User: What is the target, and where does the binder sit?

Advisor: It is an ADF-H domain-containing protein from Oryzinae. The binder, a nanobody, sits across strands and neighboring helices and loops, where charged and hydrophobic side chains mingle. The structures are models, so every effect on binding is a prediction rather than a measurement.

User: Here are the sequences, each numbered sequentially, without an antibody scheme.

Target: MTRVDAAATASTKQKPRTEPELCSSSSSSSSVSLSPFRCCAAAADLAPLPLPPSSAMANSSSGVAVHDDCKLKFNELQSKRMHRFITFAMDNKGKEIIVDKIGDRTTSYEDFTSSLPEGDCRFAIYDFDFVTAEDVPKSRIFYILWSPDNAKVRSKMLYASSNEKFKKELNGIQLELQATDASEISLDALKDRVK

Starting nanobody: QVQLQESGGGLVQAGGSLRLSCAASGIIISYNTAAWYRQTPGKQRERIAIITSHGIIAYVDSVKGRFTISRDDAKNTMYLQMNSLIPEDTAVYYCNLIRFRGDGAEEFWGRGTQVTVSS

Here is the predicted structure of the unmutated complex.
């Protein structure tokens, strides 16, 4: 029999379980047929992922919370156009999204892009003013996931898994952009999205 | 209260230059989209130059290469440098600001300044 490359080598396996937390299986009172056929070691049982408890909690795939200041500052930008940009970061523990930097309306686009770290991820909001091909002035609020190649894999995964939840907390986003390097967050990249 | 005040208009001979200024109070030009319009007698007001808050600039073809829009954020003032003027540039020139709020926009206008280009 050829080697089994189970998706859960160790896949395992071993479903962790802790106190009342719903998703762990640290000690298994389960009578799962501990079967020879699959999934160890690092291989776990290939049972379906345990579902999170309530729909109110299901929006965060990583369990990351959103600090109230994020929505407050976004609303200042969206409703009153008080800021040019806002950046957001995970806190030191990776459990909460917090406001990182705020740029006022005098901030250049280059100041914004320079505020993004080369070695870590950020979420960002940028208020972009432009003129259409019909010479109509317009404004669009961009939501940007900055995920540079040099960032740690765990950071990239944490931001990616939190992206949809955080985006939904910010009511009024009009356009979205993901960027991994400076060319993908150029002013031309924004211009192309508003065409 | 928002106020826009144009200055720098006047009479100039064809081929000459003028620089118009628009000073703003009660609103910050660099936070908003700003434009210059002009109106000749018997015609509708025409937008001739525009600058967005992050510095994207556009001109109509009739002034491209001759006119330059700019701003001085420290003085909260917008400018229109007009070079190689021709009699067809004779008009009242207006300063305009557009402030986006929520999903809407507000426009603000100056009173205008006359530019007359003699042949």
């Amino acid at each position: 029999m050829t080697r089994v490359d189970a998706a859960a080598t160790a896949s395992t396996k071993q479903k962790p379980r802790t106190e009342p937390e719903l998703c762990s299986s640290s000690s298994s009172s389960s009578s799962v047929s501990l079967s020879p056929f699959r999934c160890c070691a690092a291989a776990a049982d290939l049972a379906p992922l345990p579902l999170p408890p309530s729909s109110a909690m299901a929006n965060s795939s990583s369990g990351v919370a959103v600090h109230d200041d994020c929505k407050l500052k976004f609303n200042e930008l969206q409703s009153k156009r008080m800021h040019r940009f806002i950046t957001f970061a995970m806190d030191n523990k990776g459990k909460e999204i917090i406001v990182d930097k705020i740029g006022d309306r005098t901030t250049s686009y280059e100041d914004f892009t320079s505020s993004l770290p080369e070695g870590d991820c950020r979420f960002a909001i940028y208020d972009f003013d432009f003129v259409t091909a019909e010479d109509v002035p317009k404004s669009r609020i961009f939501y940007i996931l900055w995920s540079p190649d040099n960032a740690k894999v765990r950071s990239k995964m944490l931001y990616a898994s939190s992206n949809e939840k955080f985006k939904k907390e910010l009511n009024g986003i009009q356009l979205e952009l993901q960027a991994t390097d400076a060319s993908e967050i150029s002013l031309d990249a924004l211009k192309d999205r508003v065409k | 209260q928002v106020q826009l005040q144009e200055s720098g208009g006047g009479l100039v001979q064809a081929g000459g230059s003028l620089r118009l200024s628009c000073a703003a109070s009660g609103i910050i030009i660099s936070y908003n989209t700003a434009a210059w319009y002009r109106q000749t007698p018997g015609k509708q007001r025409e937008r001739i130059a525009i600058i967005t808050s992050h510095g994207i600039i556009a001109y109509v073809d009739s002034v491209k290469g001759r006119f330059t829009i700019s701003r001085d954020d420290a003085k909260n003032t917008m400018y229109l440098q007009m070079n190689s003027l021709i009699p067809e540039d004779t008009a009242v020139y207006y300063c305009n600001l557009i402030r986006f709020r929520g999903d809407g926009a507000e426009e603000f206008w100056g009173r205008g300044t006359q530019v007359t280009v003699s042949s």

Each trial swaps nanobody residues in the parent, the best design so far. What do Ile29Val and Thr33Val do in CDR1?

Advisor: Ile29 has no steady contact, and Thr33 grazes the target's Asp129 and Pro137. Computed binding holds level, so the parent stays. Val33 rests against Asp129, and the nanobody's Ser53 and His54 add hydrogen bonds to that aspartate, without evident benefit.

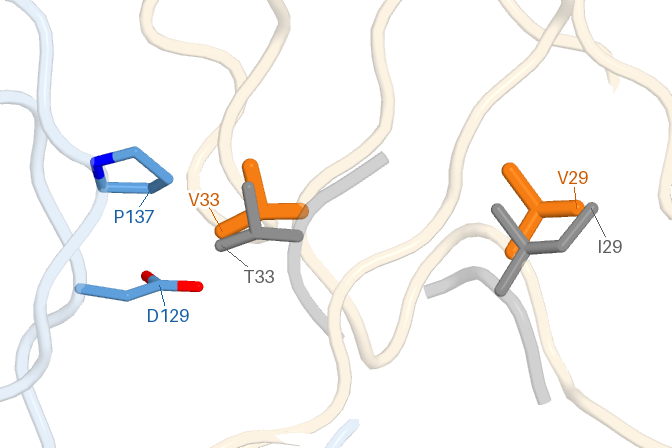
Thr33Val and Ile29Val with target Asp129 and Pro137, showing old side chains in gray, new ones in orange and target residues in blue. Here and below, any dashes link polar atoms that lie close in one sampled model; some don't hold up in repeat predictions, and the text doesn't count them.

User: What about Ser30Asp?

Advisor: Ser30 brushes the target's Arg84, Arg105 and Thr106. The prediction hardly changes, and the swap is dropped. The pose shifts, and Asp30 only skims the arginines, forming no salt bridge.

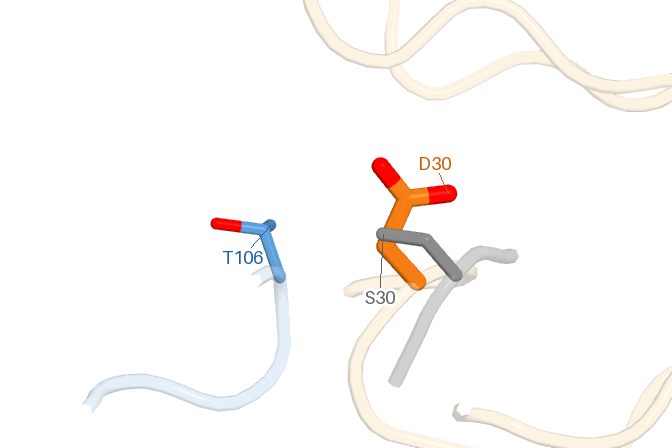
Ser30Asp with target Thr106.

User: And His54Gln with Ile57Thr, in CDR2?

Advisor: His54 lies against the target's Phe128 and Asp129, hydrogen-bonding to the latter's backbone; Ile57 has no regular partner. Computed binding is about the same, so neither is kept. Gln54 preserves those contacts, reaches Arg84 and bonds to Tyr126, but the nanobody's Gly102 loses its bond to Arg81, perhaps offsetting this.

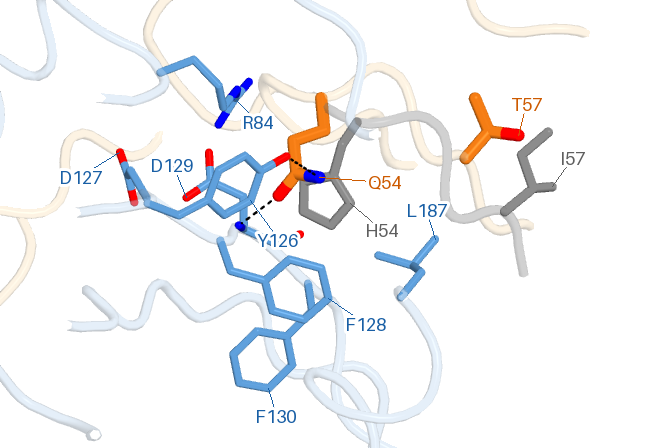
His54Gln and Ile57Thr with target Arg84, Tyr126, Phe128 and Asp129.

User: What does Ala105Tyr do in CDR3?

Advisor: Ala105 makes no lasting contact. The variant ties in the prediction and is set aside. Tyr105 finds no partner either, although the nanobody's Arg47 gains a salt bridge to the target's Asp135.

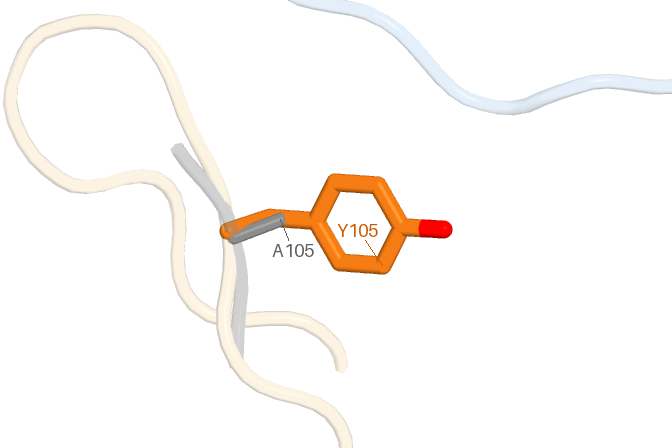
Ala105Tyr, with no target residue near enough to draw.

User: How do Ile50Trp and His54Tyr fare?

Advisor: Ile50 nestles against the target's Val131 and Pro137, and His54 against Phe128 and Asp129. This is a predicted loss, and the parent stands. No reliable placement emerges; either larger ring could crowd the interface.

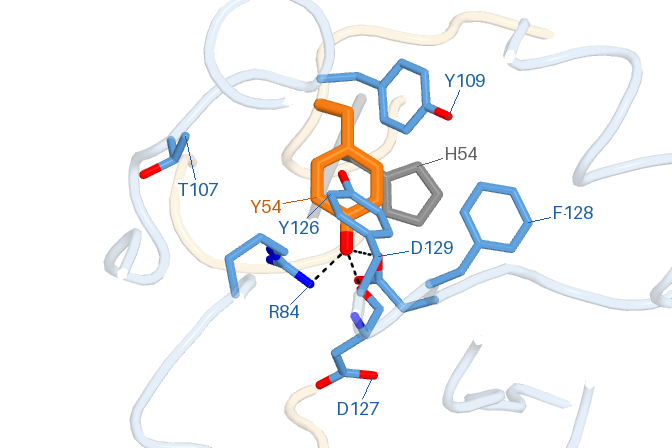
His54Tyr with target Arg84, Tyr126, Phe128 and Asp129.

User: And His54Tyr alone?

Advisor: It replaces the same histidine beside the target's Phe128 and Asp129. Computed binding goes down, again with an uncertain pose, so histidine stays. Tyrosine alone is enough for a loss, possibly because it is too bulky where the slimmer glutamine fits.

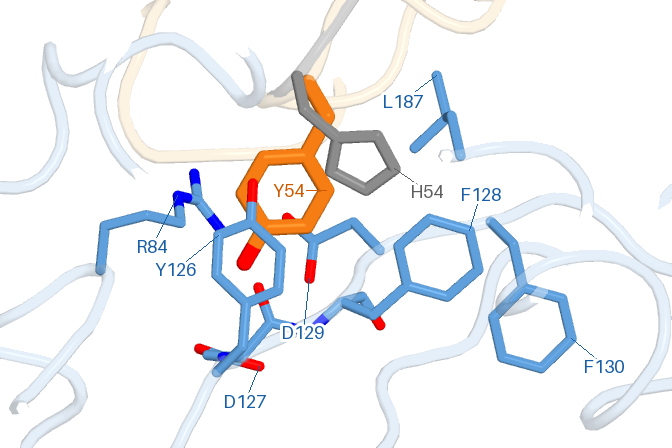
His54Tyr overlaid on the parent's pose, with target Tyr126, Phe128 and Asp129.

User: What happens with Tyr31Gln?

Advisor: Tyr31 leans on the target's Arg105 and Thr106, and its backbone bonds to Arg105. The variant comes out ahead in the prediction and becomes the parent. Gln31 touches both residues without that bond, while the nanobody's Ile56 reaches Phe130. A smaller, flexible side chain may let the loops settle better.

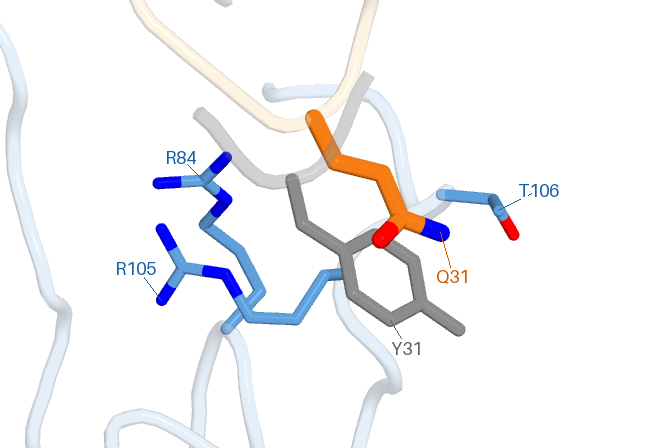
Tyr31Gln with target Arg84, Arg105 and Thr106.

User: What about Ile50Val with Ile56Val?

Advisor: Ile50 meets the target's Val131 and Pro137; Ile56 meets Phe128, Phe130 and Lys191. The variant is expected to be a weaker binder and is discarded. Val50 loses Pro137, and Val56 merely grazes Lys191. Each valine is a carbon shorter, probably leaving hydrophobic surface uncovered.

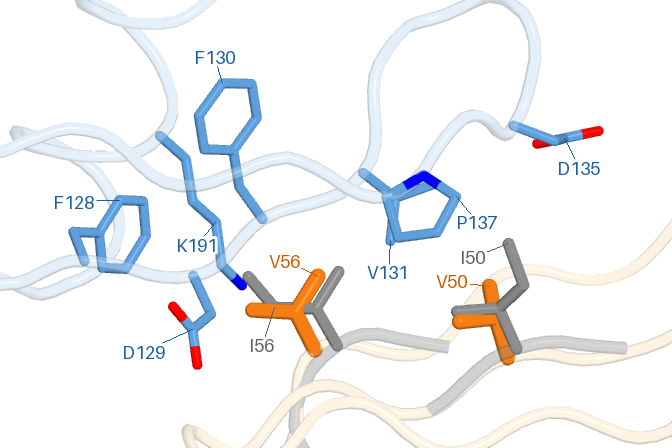
Ile50Val and Ile56Val with target Phe128, Phe130, Val131, Pro137 and Lys191.

User: And Gln31Leu with Ser53Lys?

Advisor: Gln31 touches the target's Arg105 and Thr106, while Ser53 hydrogen-bonds to Arg84 and Asp129. Computed binding goes down sharply, so both are rejected. The pose is unreliable. Lysine may suit the space beside Arg84 poorly, but the leucine could also contribute.

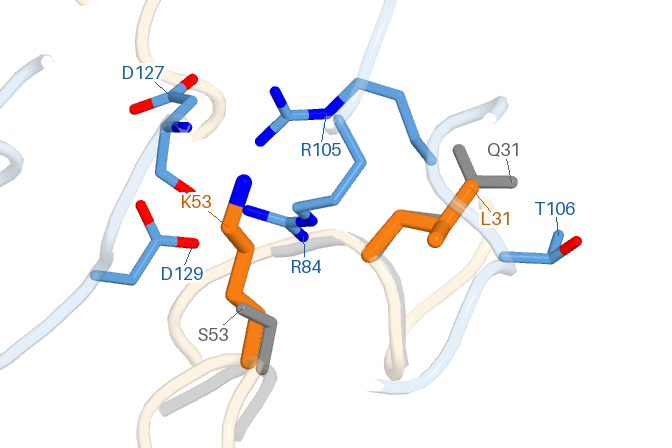
Gln31Leu and Ser53Lys overlaid on the parent's pose, with target Arg84, Arg105 and Asp129.

User: What about Ser53Leu and Ile56Arg?

Advisor: Ser53 links the target's Arg84 and Asp129, and Ile56 covers Phe128, Phe130 and Lys191. A large predicted loss leaves the parent in place. With no dependable pose, the reasons are guesses: leucine lacks serine's hydroxyl, and arginine brings positive charge toward Lys191.

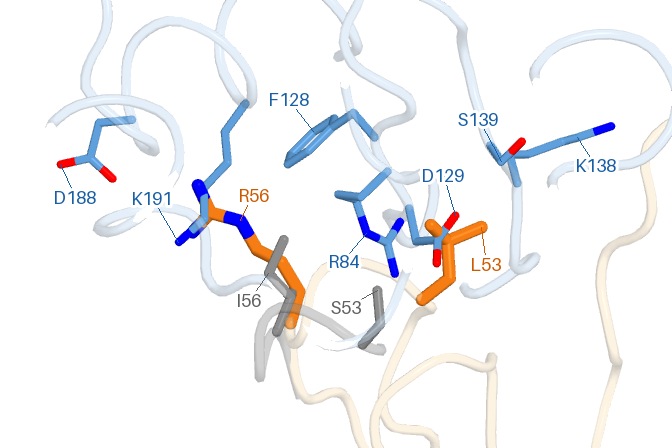
Ser53Leu and Ile56Arg overlaid on the parent's pose, with target Arg84, Phe128, Asp129 and Lys191.

User: How about Ile50Leu with Asp103Asn?

Advisor: Ile50 spans the target's Val131 and Pro137; Asp103 brushes Gln78. The pair comes out behind in the prediction and is dropped. Asn103 still brushes Gln78, but Leu50 loses Pro137, as valine did, suggesting that isoleucine's shape matters.

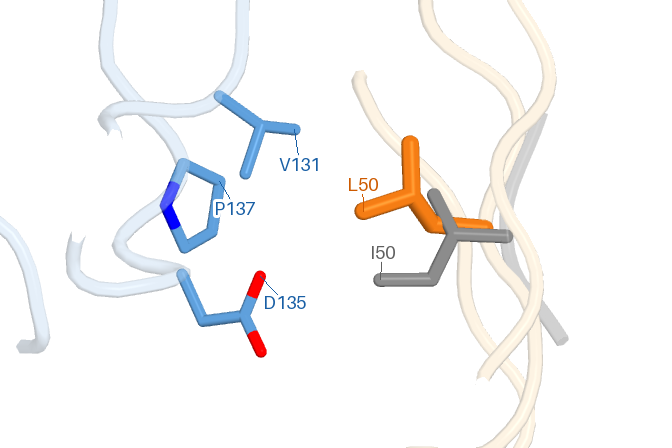
Ile50Leu with target Val131, Asp135 and Pro137.

User: And Thr33Val with Ala58Val?

Advisor: Thr33 skims the target's Asp129 and Pro137, and Ala58 skims Val131 and Asp135. Computed binding goes up, and both carry forward. Val58 settles against Val131 and Val33 against Asp129, which gains hydrogen bonds from the nanobody's Ser53 and His54, though some packing elsewhere is lost. Val33's earlier pairing was neutral, so hydrophobic contact from Val58 may matter, but it is not isolated.

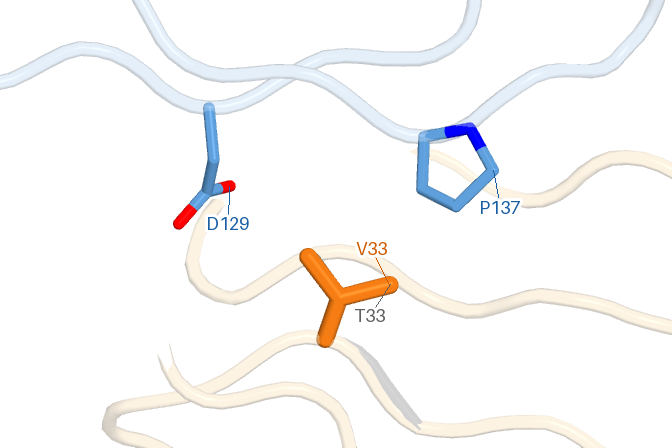
Thr33Val, with the old binder overlaid on the new pose, beside target Asp129 and Pro137.

User: What do Val58Ile and Ala105Ser do?

Advisor: Val58 touches the target's Val131, while Ala105 has no steady partner. The result is a predicted gain and a new parent. Ile58 may cover Val131 more fully, and the nanobody's Arg47 forms a salt bridge with Asp135. Ser105 stays out of contact, and neither swap can take sole credit.

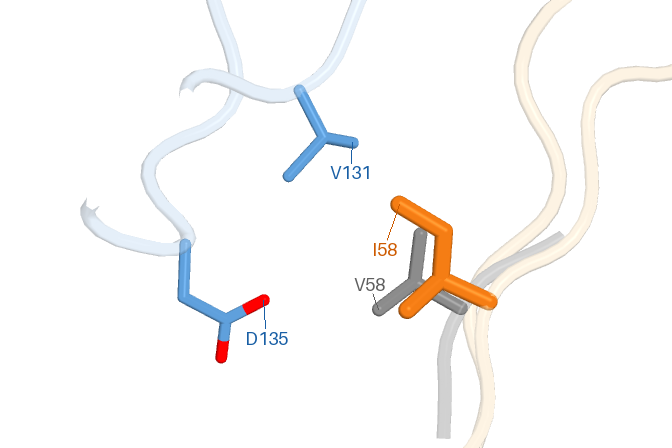
Val58Ile with target Val131 and Asp135.

User: What about Ser30Glu with Ser53Ile?

Advisor: Ser30 now lacks steady contact; Ser53 bonds to the target's Arg84 and Asp129. The variant is expected to be a much weaker binder, so both serines stay. Both new residues bond to Arg105 through their backbones, but serine's side-chain bonds vanish, as does the salt bridge to Asp135. Losing the hydroxyl is a plausible cause.

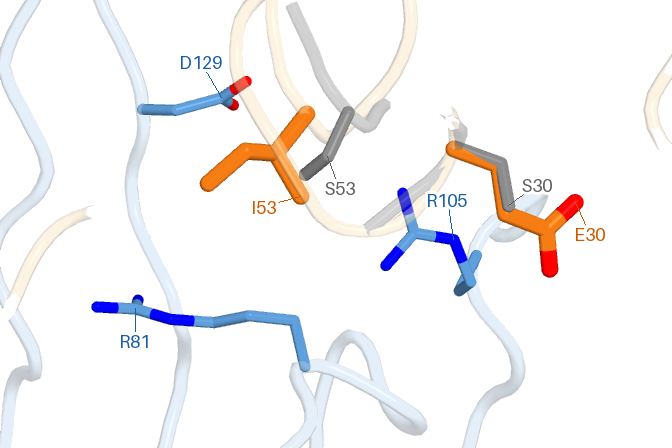
Ser30Glu and Ser53Ile, with the old binder overlaid on the new pose, beside target Arg81, Arg105 and Asp129.

User: And Phe100Lys?

Advisor: Phe100 lies across the target's Pro137, Lys138 and Ser139. This single swap brings a large predicted loss and is rejected. The nanobody has no convincing placement, probably because a flexible, charged chain cannot replace the ring's broad packing surface.

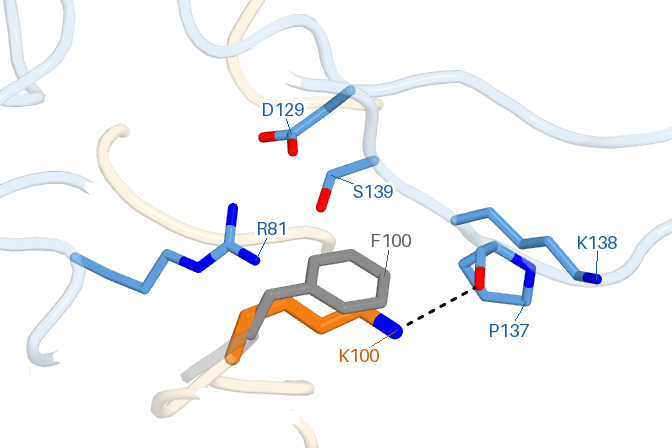
Phe100Lys with target Pro137, Lys138 and Ser139.

User: How do Gly55Asp and Arg101Ile fare?

Advisor: Gly55 has no consistent contact, and Arg101 grazes the target's Ser79 and Arg81. The pair comes out ahead in the prediction and joins the parent. Asp55 finds no partner, Ile101 only brushes Ser79, Lys80 and Arg81, and the nanobody's Ile56 regains Phe130. These contacts explain little, though less positive charge near Lys80 and Arg81 may help.

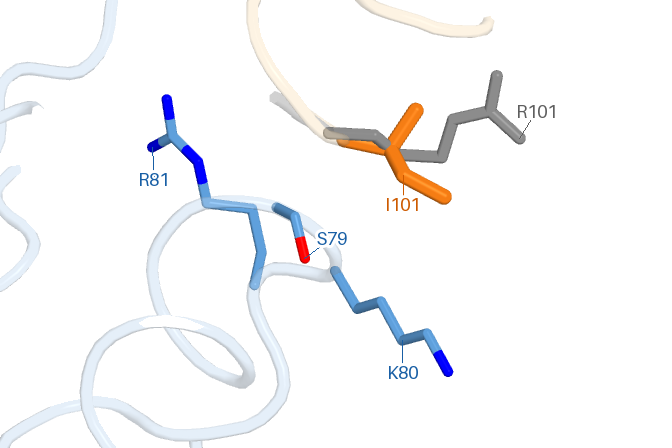
Arg101Ile with target Ser79, Lys80 and Arg81.

User: What about Ser53Arg with Phe100Leu?

Advisor: Ser53 bonds to the target's Arg84 and Asp129; Phe100 covers Pro137 through Ser139. Computed binding goes down steeply, and neither is kept. Arg53 forms salt bridges with Asp127 and Asp129 but loses the Arg84 bond and approaches Arg81 and Arg105, which may repel it. Leu100 keeps phenylalanine's partners, perhaps covering them less well.

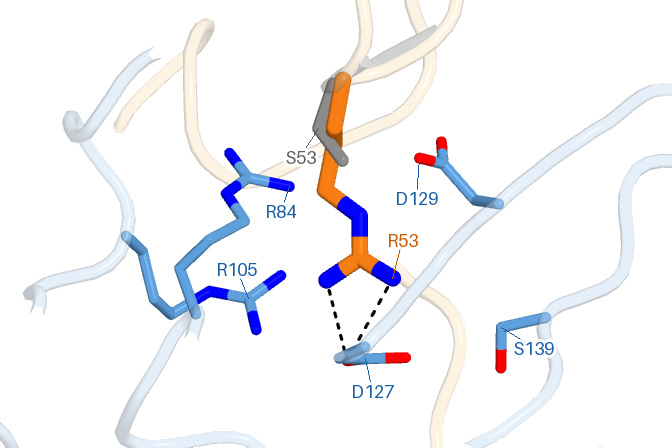
Ser53Arg, with the old binder overlaid on the new pose, beside target Arg84, Arg105, Asp127 and Asp129.

User: And Phe100Gln with Gly102Ser?

Advisor: Phe100 rests on the target's Pro137 through Ser139, and Gly102's backbone bonds to Ser79 and Arg81. The variant comes out far behind in the prediction and is dropped. Its pose is uncertain. Glutamine removes the ring, and serine may disfavor a backbone shape that glycine allows.

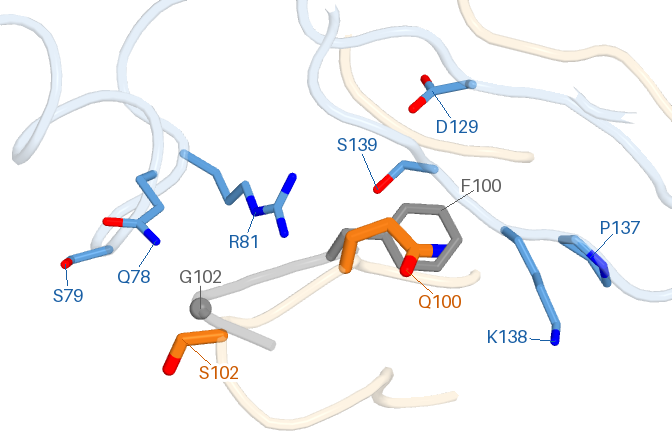
Phe100Gln and Gly102Ser with target Ser79, Arg81, Pro137 and Lys138.

User: Which design is best overall?

Advisor: The one carrying Tyr31Gln, Thr33Val, Gly55Asp, Ala58Ile, Arg101Ile and Ala105Ser. It is expected to be a much stronger binder than the start, and its interface is modeled with confidence.

Final nanobody: QVQLQESGGGLVQAGGSLRLSCAASGIIISQNVAAWYRQTPGKQRERIAIITSHDIIIYVDSVKGRFTISRDDAKNTMYLQMNSLIPEDTAVYYCNLIRFIGDGSEEFWGRGTQVTVSS

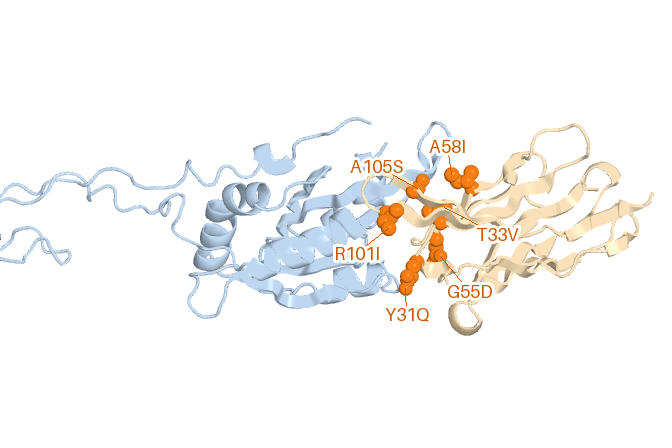
The final complex, with the target pale blue, the nanobody pale orange and side chains that differ from the start as orange spheres.

User: What does this target want from a binder?

Advisor: The predictions favor a small hydrogen-bonding serine at nanobody position 53, between the target's Arg84 and Asp129, and histidine or glutamine at 54. Around these, they favor hydrophobic cover: isoleucines at 50, 56 and 58 over the target's Phe128, Phe130, Val131 and Pro137, and phenylalanine at 100 over Pro137 through Ser139. Glutamine is preferred to tyrosine at 31, while the nanobody's Arg47 and Gly102 supply polar links to Asp135 and Ser79 respectively.

They disfavor tyrosine at 54 and lysine at 100. Evidence from paired swaps also argues against larger residues at 53, other shapes at 50, and valine or arginine at 56.